# Editing an antibody Fv against EspC

The target is excreted virulence factor EspC.

Target sequence: MLEEKLDTLSQMMAQHMARPFPPGFRGLNIEDEDMVMLDADAYGWATRVLKGPLSAQYRSGLAQLTLACERVLPAIDDQYAAQYYEHVHDMVVLAAEIESLREK

Starting design, with VH and VL each numbered sequentially: VH: QVHLVQSGAEVKKPGASVKVSCKASGYTFLIYFIHWVRQAPGQRLEWMGWILPYYGYERYSQKFQDRVTITRDTSASTAYMELSSLRSEDTAVYYCALSEGDDFNSPFEIWGQGTMVTVSS VL: DIVMTQSPDSLAVSLGERATINCKSSQNLLDKNNYGHALAWYQQKPGQPPKLLFYWISTRASGVPDRFSGSGSGTDFTLTISSLQAEDVAVYYCHQANRYSSTFGGGTKVEIK

Co-folded model of the target and the binder:
Amino acid sequence: MLEEKLDTLSQMMAQHMARPFPPGFRGLNIEDEDMVMLDADAYGWATRVLKGPLSAQYRSGLAQLTLACERVLPAIDDQYAAQYYEHVHDMVVLAAEIESLREK
Amino acid sequence: QVHLVQSGAEVKKPGASVKVSCKASGYTFLIYFIHWVRQAPGQRLEWMGWILPYYGYERYSQKFQDRVTITRDTSASTAYMELSSLRSEDTAVYYCALSEGDDFNSPFEIWGQGTMVTVSS
Amino acid sequence: DIVMTQSPDSLAVSLGERATINCKSSQNLLDKNNYGHALAWYQQKPGQPPKLLFYWISTRASGVPDRFSGSGSGTDFTLTISSLQAEDVAVYYCHQANRYSSTFGGGTKVEIK
């Protein structure tokens, strides 16, 4: 159900904001991604999806974000950081699922 | 409704520093980029840098990186721009502006009213 | 840095006539890694902050009148006012909104002839 997925996304974003950003990741690049910017972009896109359907312009940005998360995750050695960015990836995937349902 | 309110005009001598504040209301302060942009009289707008308040993470333009410091106080929903070693050519209106924290190249949607900084002997 | 070049520097147009403002970037703004085509337009009146008109070349900001339109691609961009009104007297700026190296055009002053 779309409503259930929106509620889940909202809960995941609140959980995300409650977690401290991983120590040592400010200024770190992994697989050509700035780890702060990846996090901030994921949160921003999830926020837009909660506000309503994305336009086509925004939708391709969400797809690029998903690919970026998939590139960085295998390269994260720290267990806390890995869990943190796995949650980031899960938010982006759920946001993409919601947008897919909105497209029919 | 989102609003940005900046501190008042400043008159400074060469070699001094100035710190301009930008108080945000009507939104969650943490999730937007706060940019600083200046405009000297009759000249184009110049981007100076931004801060992501949640992270306390900032980026500066190459031109200003040696003299500008951007900070925030999250409890006051306020960002600050400090420019050091002032020169007469730093006389300008300094603006803060918001862009969304989404992934790509968002426009500056909301602007503060501007703060005139005059540098003279 | 991407250089943004506007033309003309100033433009005098009769009320109700078309005003056309051009902006050229030194690099293609359609890089696939820069979604939204990094191009925005702002209106600025004396003593006021800039006001967003368009972003991503042709996406209209809220409250912007229908007489304004944004177009272009690659390195060449245009802001058009189809029927100039008195309140449209201002300076107009293009902006490449790259978060790491954002730059503005030199501005185009629009006046009533």

All structures and outcomes here are computed predictions, not measurements.

## Step 1

VH F104 in CDR-H3 only grazes target W45, and VL Y100 in CDR-L3 brushes target D34 and M37. What happens with VH F to I at position 104 and VL Y to E at position 100?

Prediction: The pair is predicted to be harmless, with no gain, so the starting sequence remains the working design. VH I104 still grazes target W45, while VL E100 makes no lasting contact. Neither ring appears to contribute much in this pose.

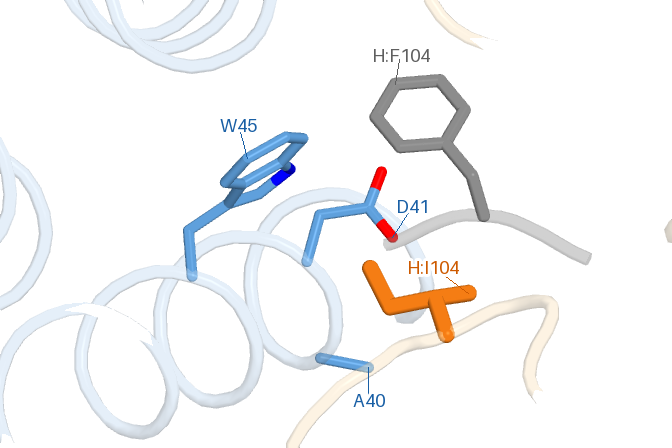
VH F to I at position 104 near target A40, D41 and W45, with the old binder overlaid on the new pose (old side chain gray, new orange, target blue). Dashes in these pictures mark polar contacts in a single prediction; some don't hold up in repeat predictions, and the text doesn't count them.

## Step 2

VH F33 in CDR-H1 rests against target M37, and VH G101 in CDR-H3 skims target A40, D41 and G44. What follows from F to Y at position 33 and G to N at position 101?

Prediction: The modelled interface improves, and both edits enter the working design. VH Y33 keeps the contact with target M37, which VH L52 now joins. VH N101 packs against target A40, and its backbone hydrogen-bonds to that of target G44. The asparagine may fill space beside these small helix residues, though the edits share the credit.

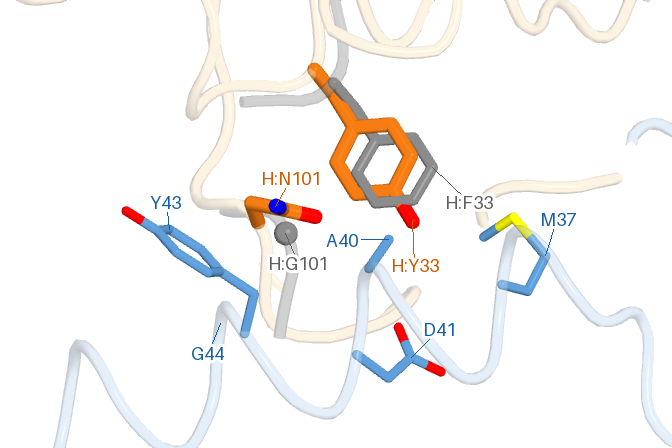
VH F to Y at position 33 and G to N at position 101, with target M37, A40, D41 and G44.

## Step 3

VL W56 in CDR-L2 lies against target R48 and Y58. How does W to S at position 56 fare?

Prediction: Binding is predicted to stay about the same, and the edit is not kept. VL S56 only brushes target Y58. Elsewhere, VL Y35 reaches target G61, and the backbone of VH G56 loses its hydrogen bond to target R26. The large indole seems dispensable.

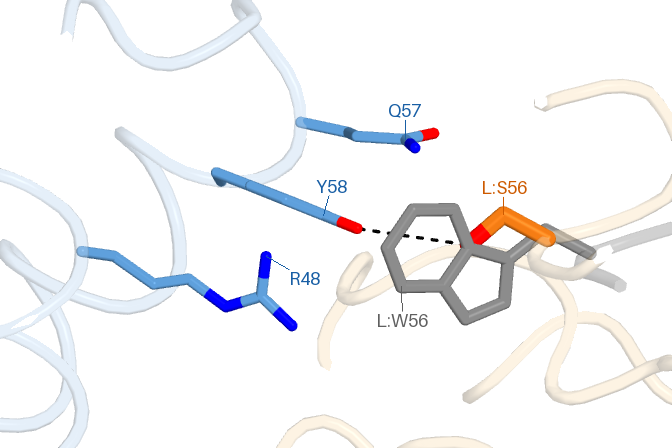
VL W to S at position 56, with target R48, Q57 and Y58.

## Step 4

VH L52 in CDR-H2 packs against target M37. What does L to F at position 52 do?

Prediction: The modelled interface deteriorates sharply, and the working design keeps leucine. The pose shifts, leaving VH F52 only grazing target A40. VH N101 loses its hold on target A40 and G44, and VH L30 leaves target M17. VH D102 gains contacts with target T47 and K51, which do not make up the loss. The rigid ring probably fits poorly where the smaller leucine sat.

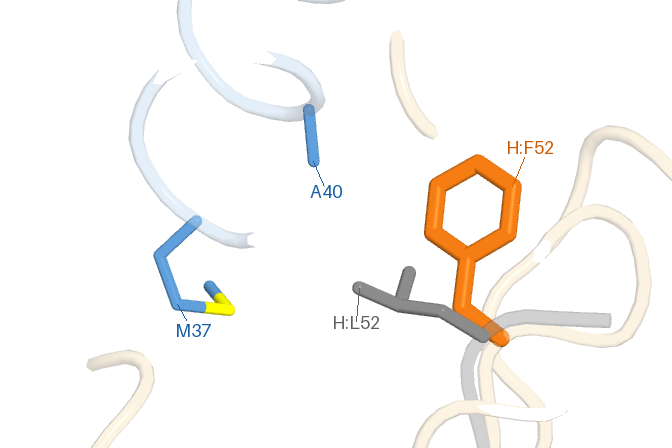
VH L to F at position 52, with target M37 and A40.

## Step 5

VH Y55 in CDR-H2 packs against target F21, V36, D39 and A40, and hydrogen-bonds to D39, the A40 backbone and, through its own backbone, R26. VH D102 in CDR-H3 forms a salt bridge with target R48. What comes of Y to F at position 55 and D to Y at position 102?

Prediction: The pair is predicted to diminish binding greatly and is dropped. The pose moves. Lacking a hydroxyl, VH F55 loses the hydrogen bonds to target D39 and A40, and it also leaves F21. VH Y102 gives up the salt bridge and only skims target D41. Either loss of polar anchoring could be responsible.

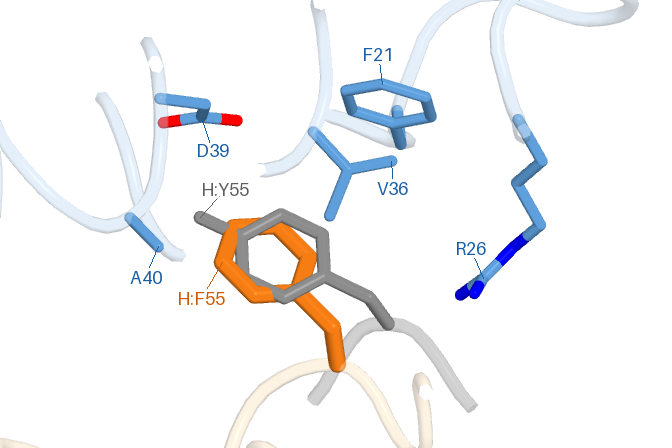
VH Y to F at position 55, with target F21, R26, V36, D39 and A40.

## Step 6

Neither VH Y27 in CDR-H1 nor VL N33 in CDR-L1 has a lasting target contact. What is the effect of VH Y to Q at position 27 and VL N to T at position 33?

Prediction: The modelled interface holds level, and the working design is unchanged. Both new residues also stay off the target, which likely explains the result despite some shuffling of contacts elsewhere.

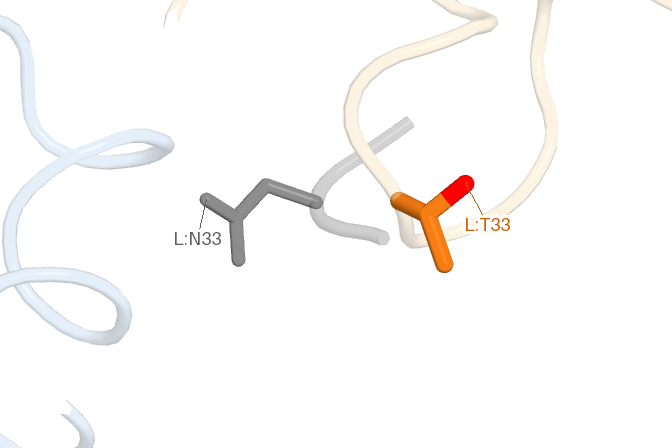
VL N to T at position 33, with the old binder overlaid on the new pose and no target residue near enough to draw.

## Step 7

VH D102 pairs with target R48 in a salt bridge. What happens with D to R at position 102?

Prediction: This edit is predicted to be harmful, so aspartate stays. The pose shifts, and VH R102 lies against target A40 and Y43 instead. VH L52 and Y57 both leave target M37. Reversing the charge removes an attraction to target R48 and probably repels the loop from that basic patch.

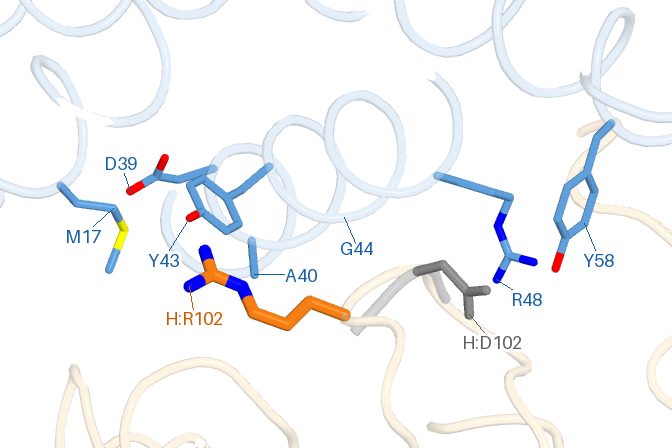
VH D to R at position 102, with target A40, Y43, G44 and R48 among the residues shown.

## Step 8

VH D103 in CDR-H3 sits against target D41. How does D to E at position 103 turn out?

Prediction: The edit is predicted to be neutral and is not carried forward. The longer VH E103 packs against target D41 and W45 and hydrogen-bonds to W45. Its negative charge also lies close to that of target D41, so repulsion may cancel the benefit.

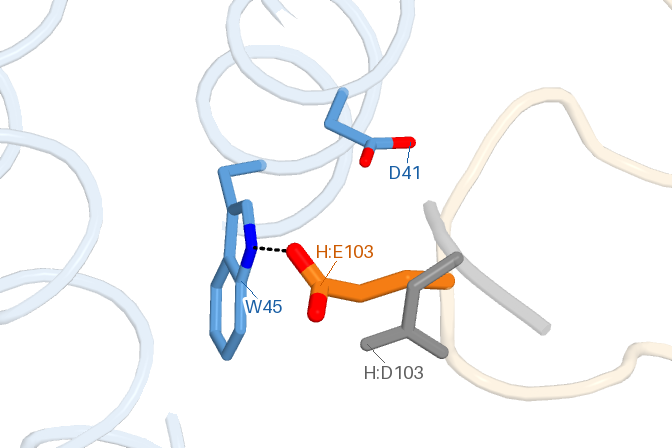
VH D to E at position 103, with target D41 and W45.

## Step 9

VH Y57 in CDR-H2 spreads across target R26, G27, D34, V36 and M37 and hydrogen-bonds to D34, while VH D102 bridges to target R48. What results from Y to N at position 57 and D to E at position 102?

Prediction: Predicted binding is greatly diminished, and neither edit is kept. VH N57 reaches only target V36. VH E102 retains the charge but loses the salt bridge, merely brushing target A40, Y43 and G44, and neighboring VH N101 loses its contacts. Asparagine seems too small to replace the ring, and glutamate's extra length may misplace the acid, but their effects cannot be separated.

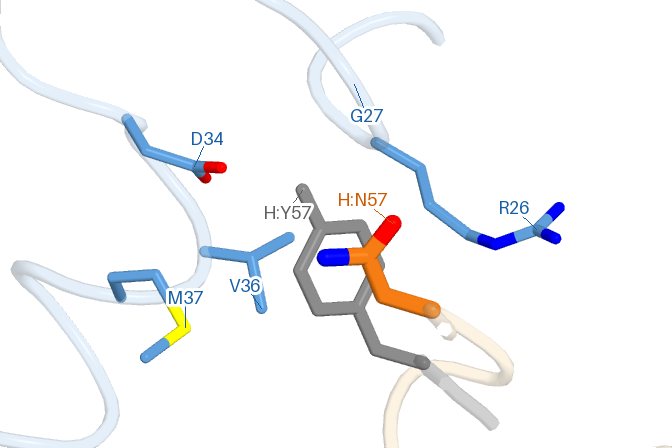
VH Y to N at position 57, with target R26, G27, D34, V36 and M37.

## Step 10

VH Y27 makes no stable contact with the target. What does Y to D at position 27 do?

Prediction: The swap is predicted to be harmless but brings no advance, so it is set aside. VH D27 stays clear of the target, although VH D103 picks up target W45. As with glutamine in step 6, this position seems too remote to matter.

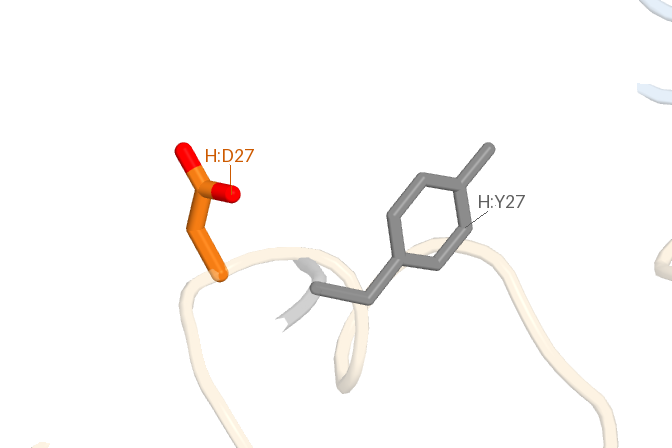
VH Y to D at position 27, with the old binder overlaid on the new pose and no target residue in range.

## Step 11

VL K32 in CDR-L1 has no persistent target contact. How does K to S at position 32 fare?

Prediction: The modelled interface is about as good as before, and the working design stands. VL S32 also makes no lasting contact. VL Y35 gains target W45 and G61, while VH N101 stops packing against target A40. The lysine's charge apparently adds little.

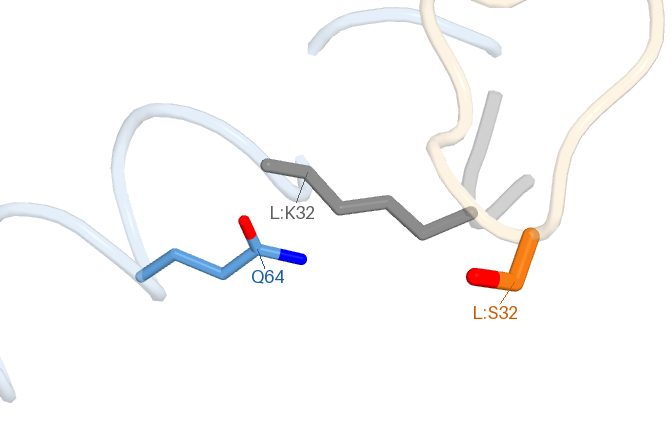
VL K to S at position 32, with target Q64.

## Step 12

VH L30 in CDR-H1 rests against target M17. What follows from L to P at position 30?

Prediction: The edit is predicted to boost binding and joins the working design. VH P30 touches both target M17 and Y43. In CDR-H3, VH D102 adds a backbone hydrogen bond to target R48 and a salt bridge to K51, and VH D103 bridges to target R48. Some CDR-H2 contacts lapse, including VH L52 on target M37. Proline's compact ring suits an aromatic neighbor, and its rigidity may also steady the loop.

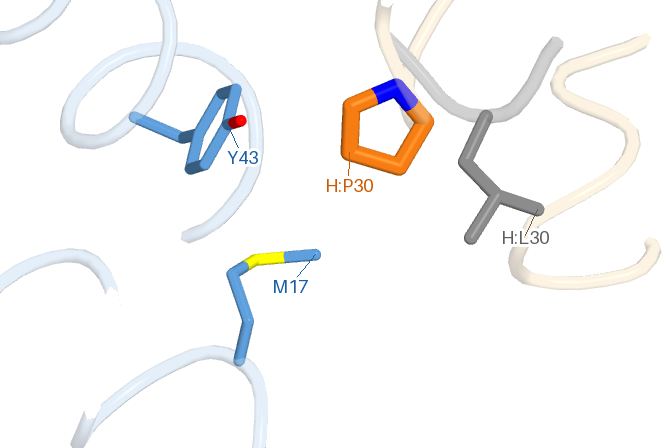
VH L to P at position 30, with target M17 and Y43.

## Step 13

VL R99 in CDR-L3 packs against target M37 and forms a salt bridge with target D41. What happens with R to M at position 99?

Prediction: The modelled interface deteriorates, and arginine is retained. VL M99 preserves the packing on target M37 but cannot pair with D41, and VH Y57 loses its own contact with target M37. Nonpolar contact alone appears insufficient next to this acid.

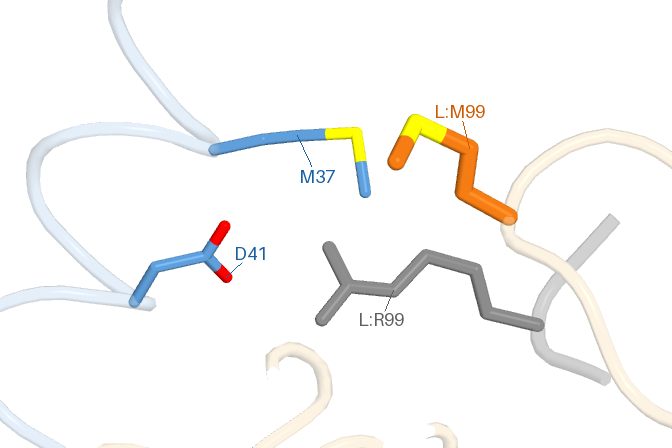
VL R to M at position 99, with target M37 and D41.

## Step 14

VH F29 in CDR-H1 lies against target K51, and VL W56 against target R48. What comes of VH F to S at position 29 and VL W to R at position 56?

Prediction: The pair is predicted to be helpful, and both edits go into the working design. VH S29 has no lasting contact. VL R56 packs against target Q57 and Y58 and hydrogen-bonds to the Q57 backbone. VH F104 gains target G61 and L65, and VL Y35 gains target Q64, while the salt bridges added in step 12 disappear. Arginine's reach and hydrogen-bond donors may suit this helix, but neither edit is tested alone.

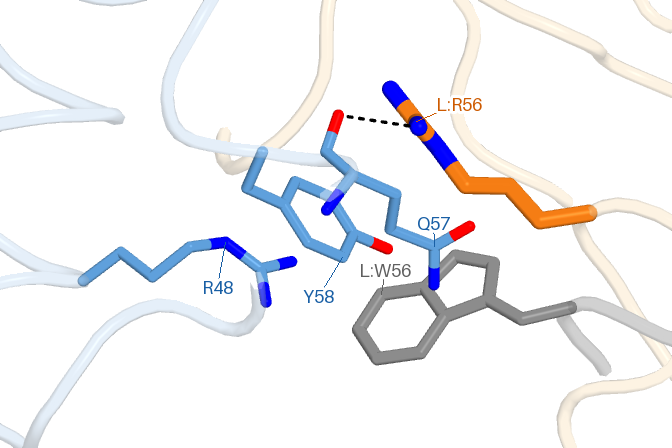
VL W to R at position 56, with target R48, Q57 and Y58.

## Step 15

In CDR-H2, VH G56 grazes target R26, and VH E58 has no stable contact. What is the effect of G to D at position 56 and E to P at position 58?

Prediction: Little change in binding is predicted, and the pair is not adopted. VH D56 still only grazes target R26, forming no salt bridge, and VH P58 stays off the target. Opposite charges probably need suitable geometry as well as proximity.

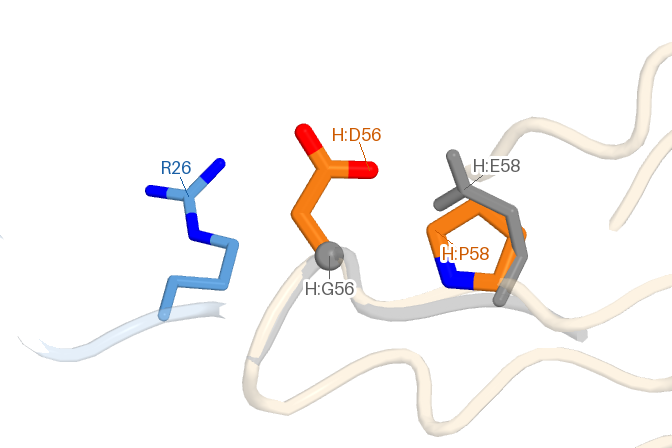
VH G to D at position 56 and E to P at position 58, with target R26.

## Step 16

VL Y35 in CDR-L1 packs against target Q64. How does Y to M at position 35 turn out?

Prediction: The modelled interface neither improves nor deteriorates appreciably, so tyrosine stays. The flexible VL M35 reaches target W45, Q57, Y58 and G61, and its backbone hydrogen-bonds to Q57. However, VH Y33 and Y57 leave target M37, and VL R56 leaves target Y58. Gains at one site may be offset at others.

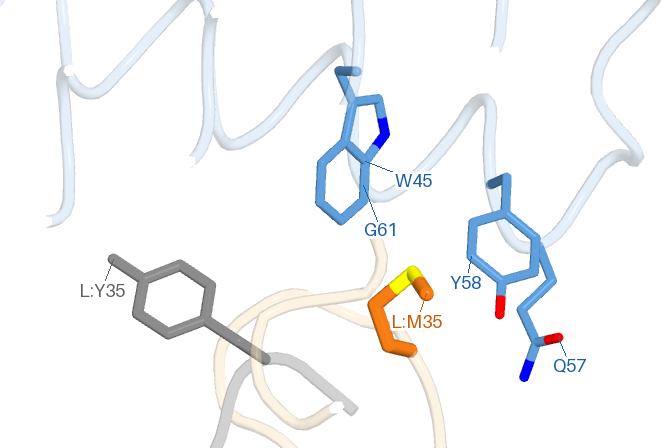
VL Y to M at position 35 near target W45, Q57, Y58 and G61, with the old binder overlaid on the new pose.

## Step 17

VH Y57 covers target R26, G27, D34, V36 and M37 and hydrogen-bonds to D34. VL R99 touches target M37 and pairs with D41. What results from VH Y to N at position 57 and VL R to K at position 99?

Prediction: The pair is predicted to be very harmful and is discarded. VL K99 preserves arginine's contacts, whereas VH N57 again reaches only target V36. VH Y33 leaves target M37, and VH D102 trades target R48 for T47 and K51. Together with step 9, this points toward the missing tyrosine, although that edit never appears alone.

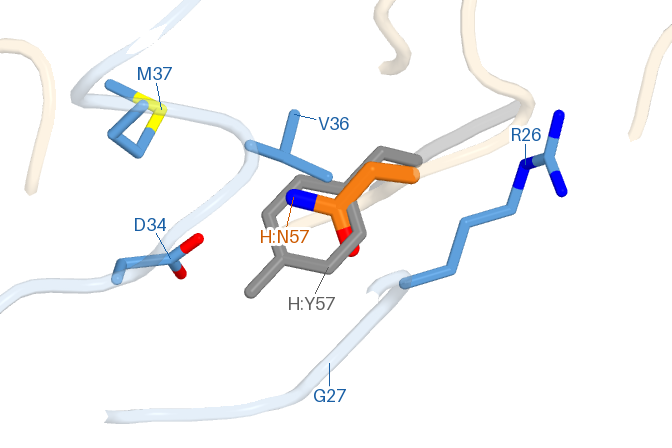
VH Y to N at position 57, with target R26, G27, D34, V36 and M37.

## The best design

The working design from step 14 is the best overall, with a confidently modelled interface and far better predicted binding than the start. In VH it carries F to S at position 29, L to P at position 30, F to Y at position 33 and G to N at position 101. In VL it carries W to R at position 56.

Final sequence: VH: QVHLVQSGAEVKKPGASVKVSCKASGYTSPIYYIHWVRQAPGQRLEWMGWILPYYGYERYSQKFQDRVTITRDTSASTAYMELSSLRSEDTAVYYCALSENDDFNSPFEIWGQGTMVTVSS VL: DIVMTQSPDSLAVSLGERATINCKSSQNLLDKNNYGHALAWYQQKPGQPPKLLFYRISTRASGVPDRFSGSGSGTDFTLTISSLQAEDVAVYYCHQANRYSSTFGGGTKVEIK

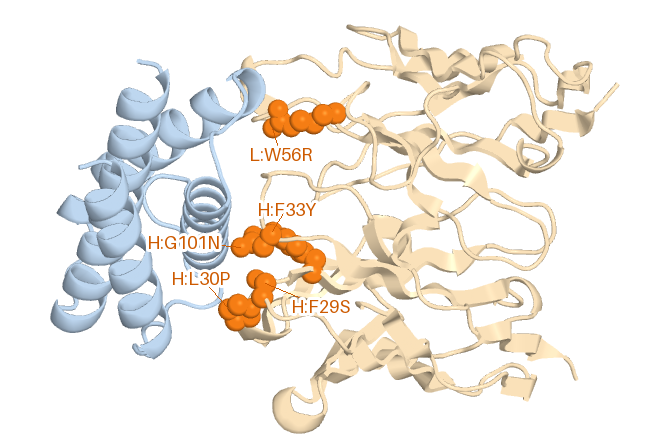
The whole final complex, with the target pale blue, the binder pale orange and side chains that differ from the start as orange spheres.

## What EspC wants from a binder

The predictions favor nonpolar packing around target M37, supplied by VH Y33, W50, L52 and Y57 and by VL R99. Tyrosines at VH 55 and 57 appear to suit the neighboring surface, combining broad rings with hydrogen bonds to target D39 and D34, though both were only replaced alongside other edits.

They also favor matched charges: aspartate at VH 102 for target R48, and a positive side chain at VL 99 for target D41. Proline at VH 30 suits target M17 and Y43. VH N101 against target A40 and VL R56 against target Q57 and Y58 each belong to a favorable pair of edits.

The predictions argue against a bulky ring at VH 52, charge reversal at VH 102 and loss of charge at VL 99, and they suggest caution about removing the hydroxyl at VH 55 or shrinking VH 57. Edits away from the target, such as at VH 27 and VL 32, are expected to offer little.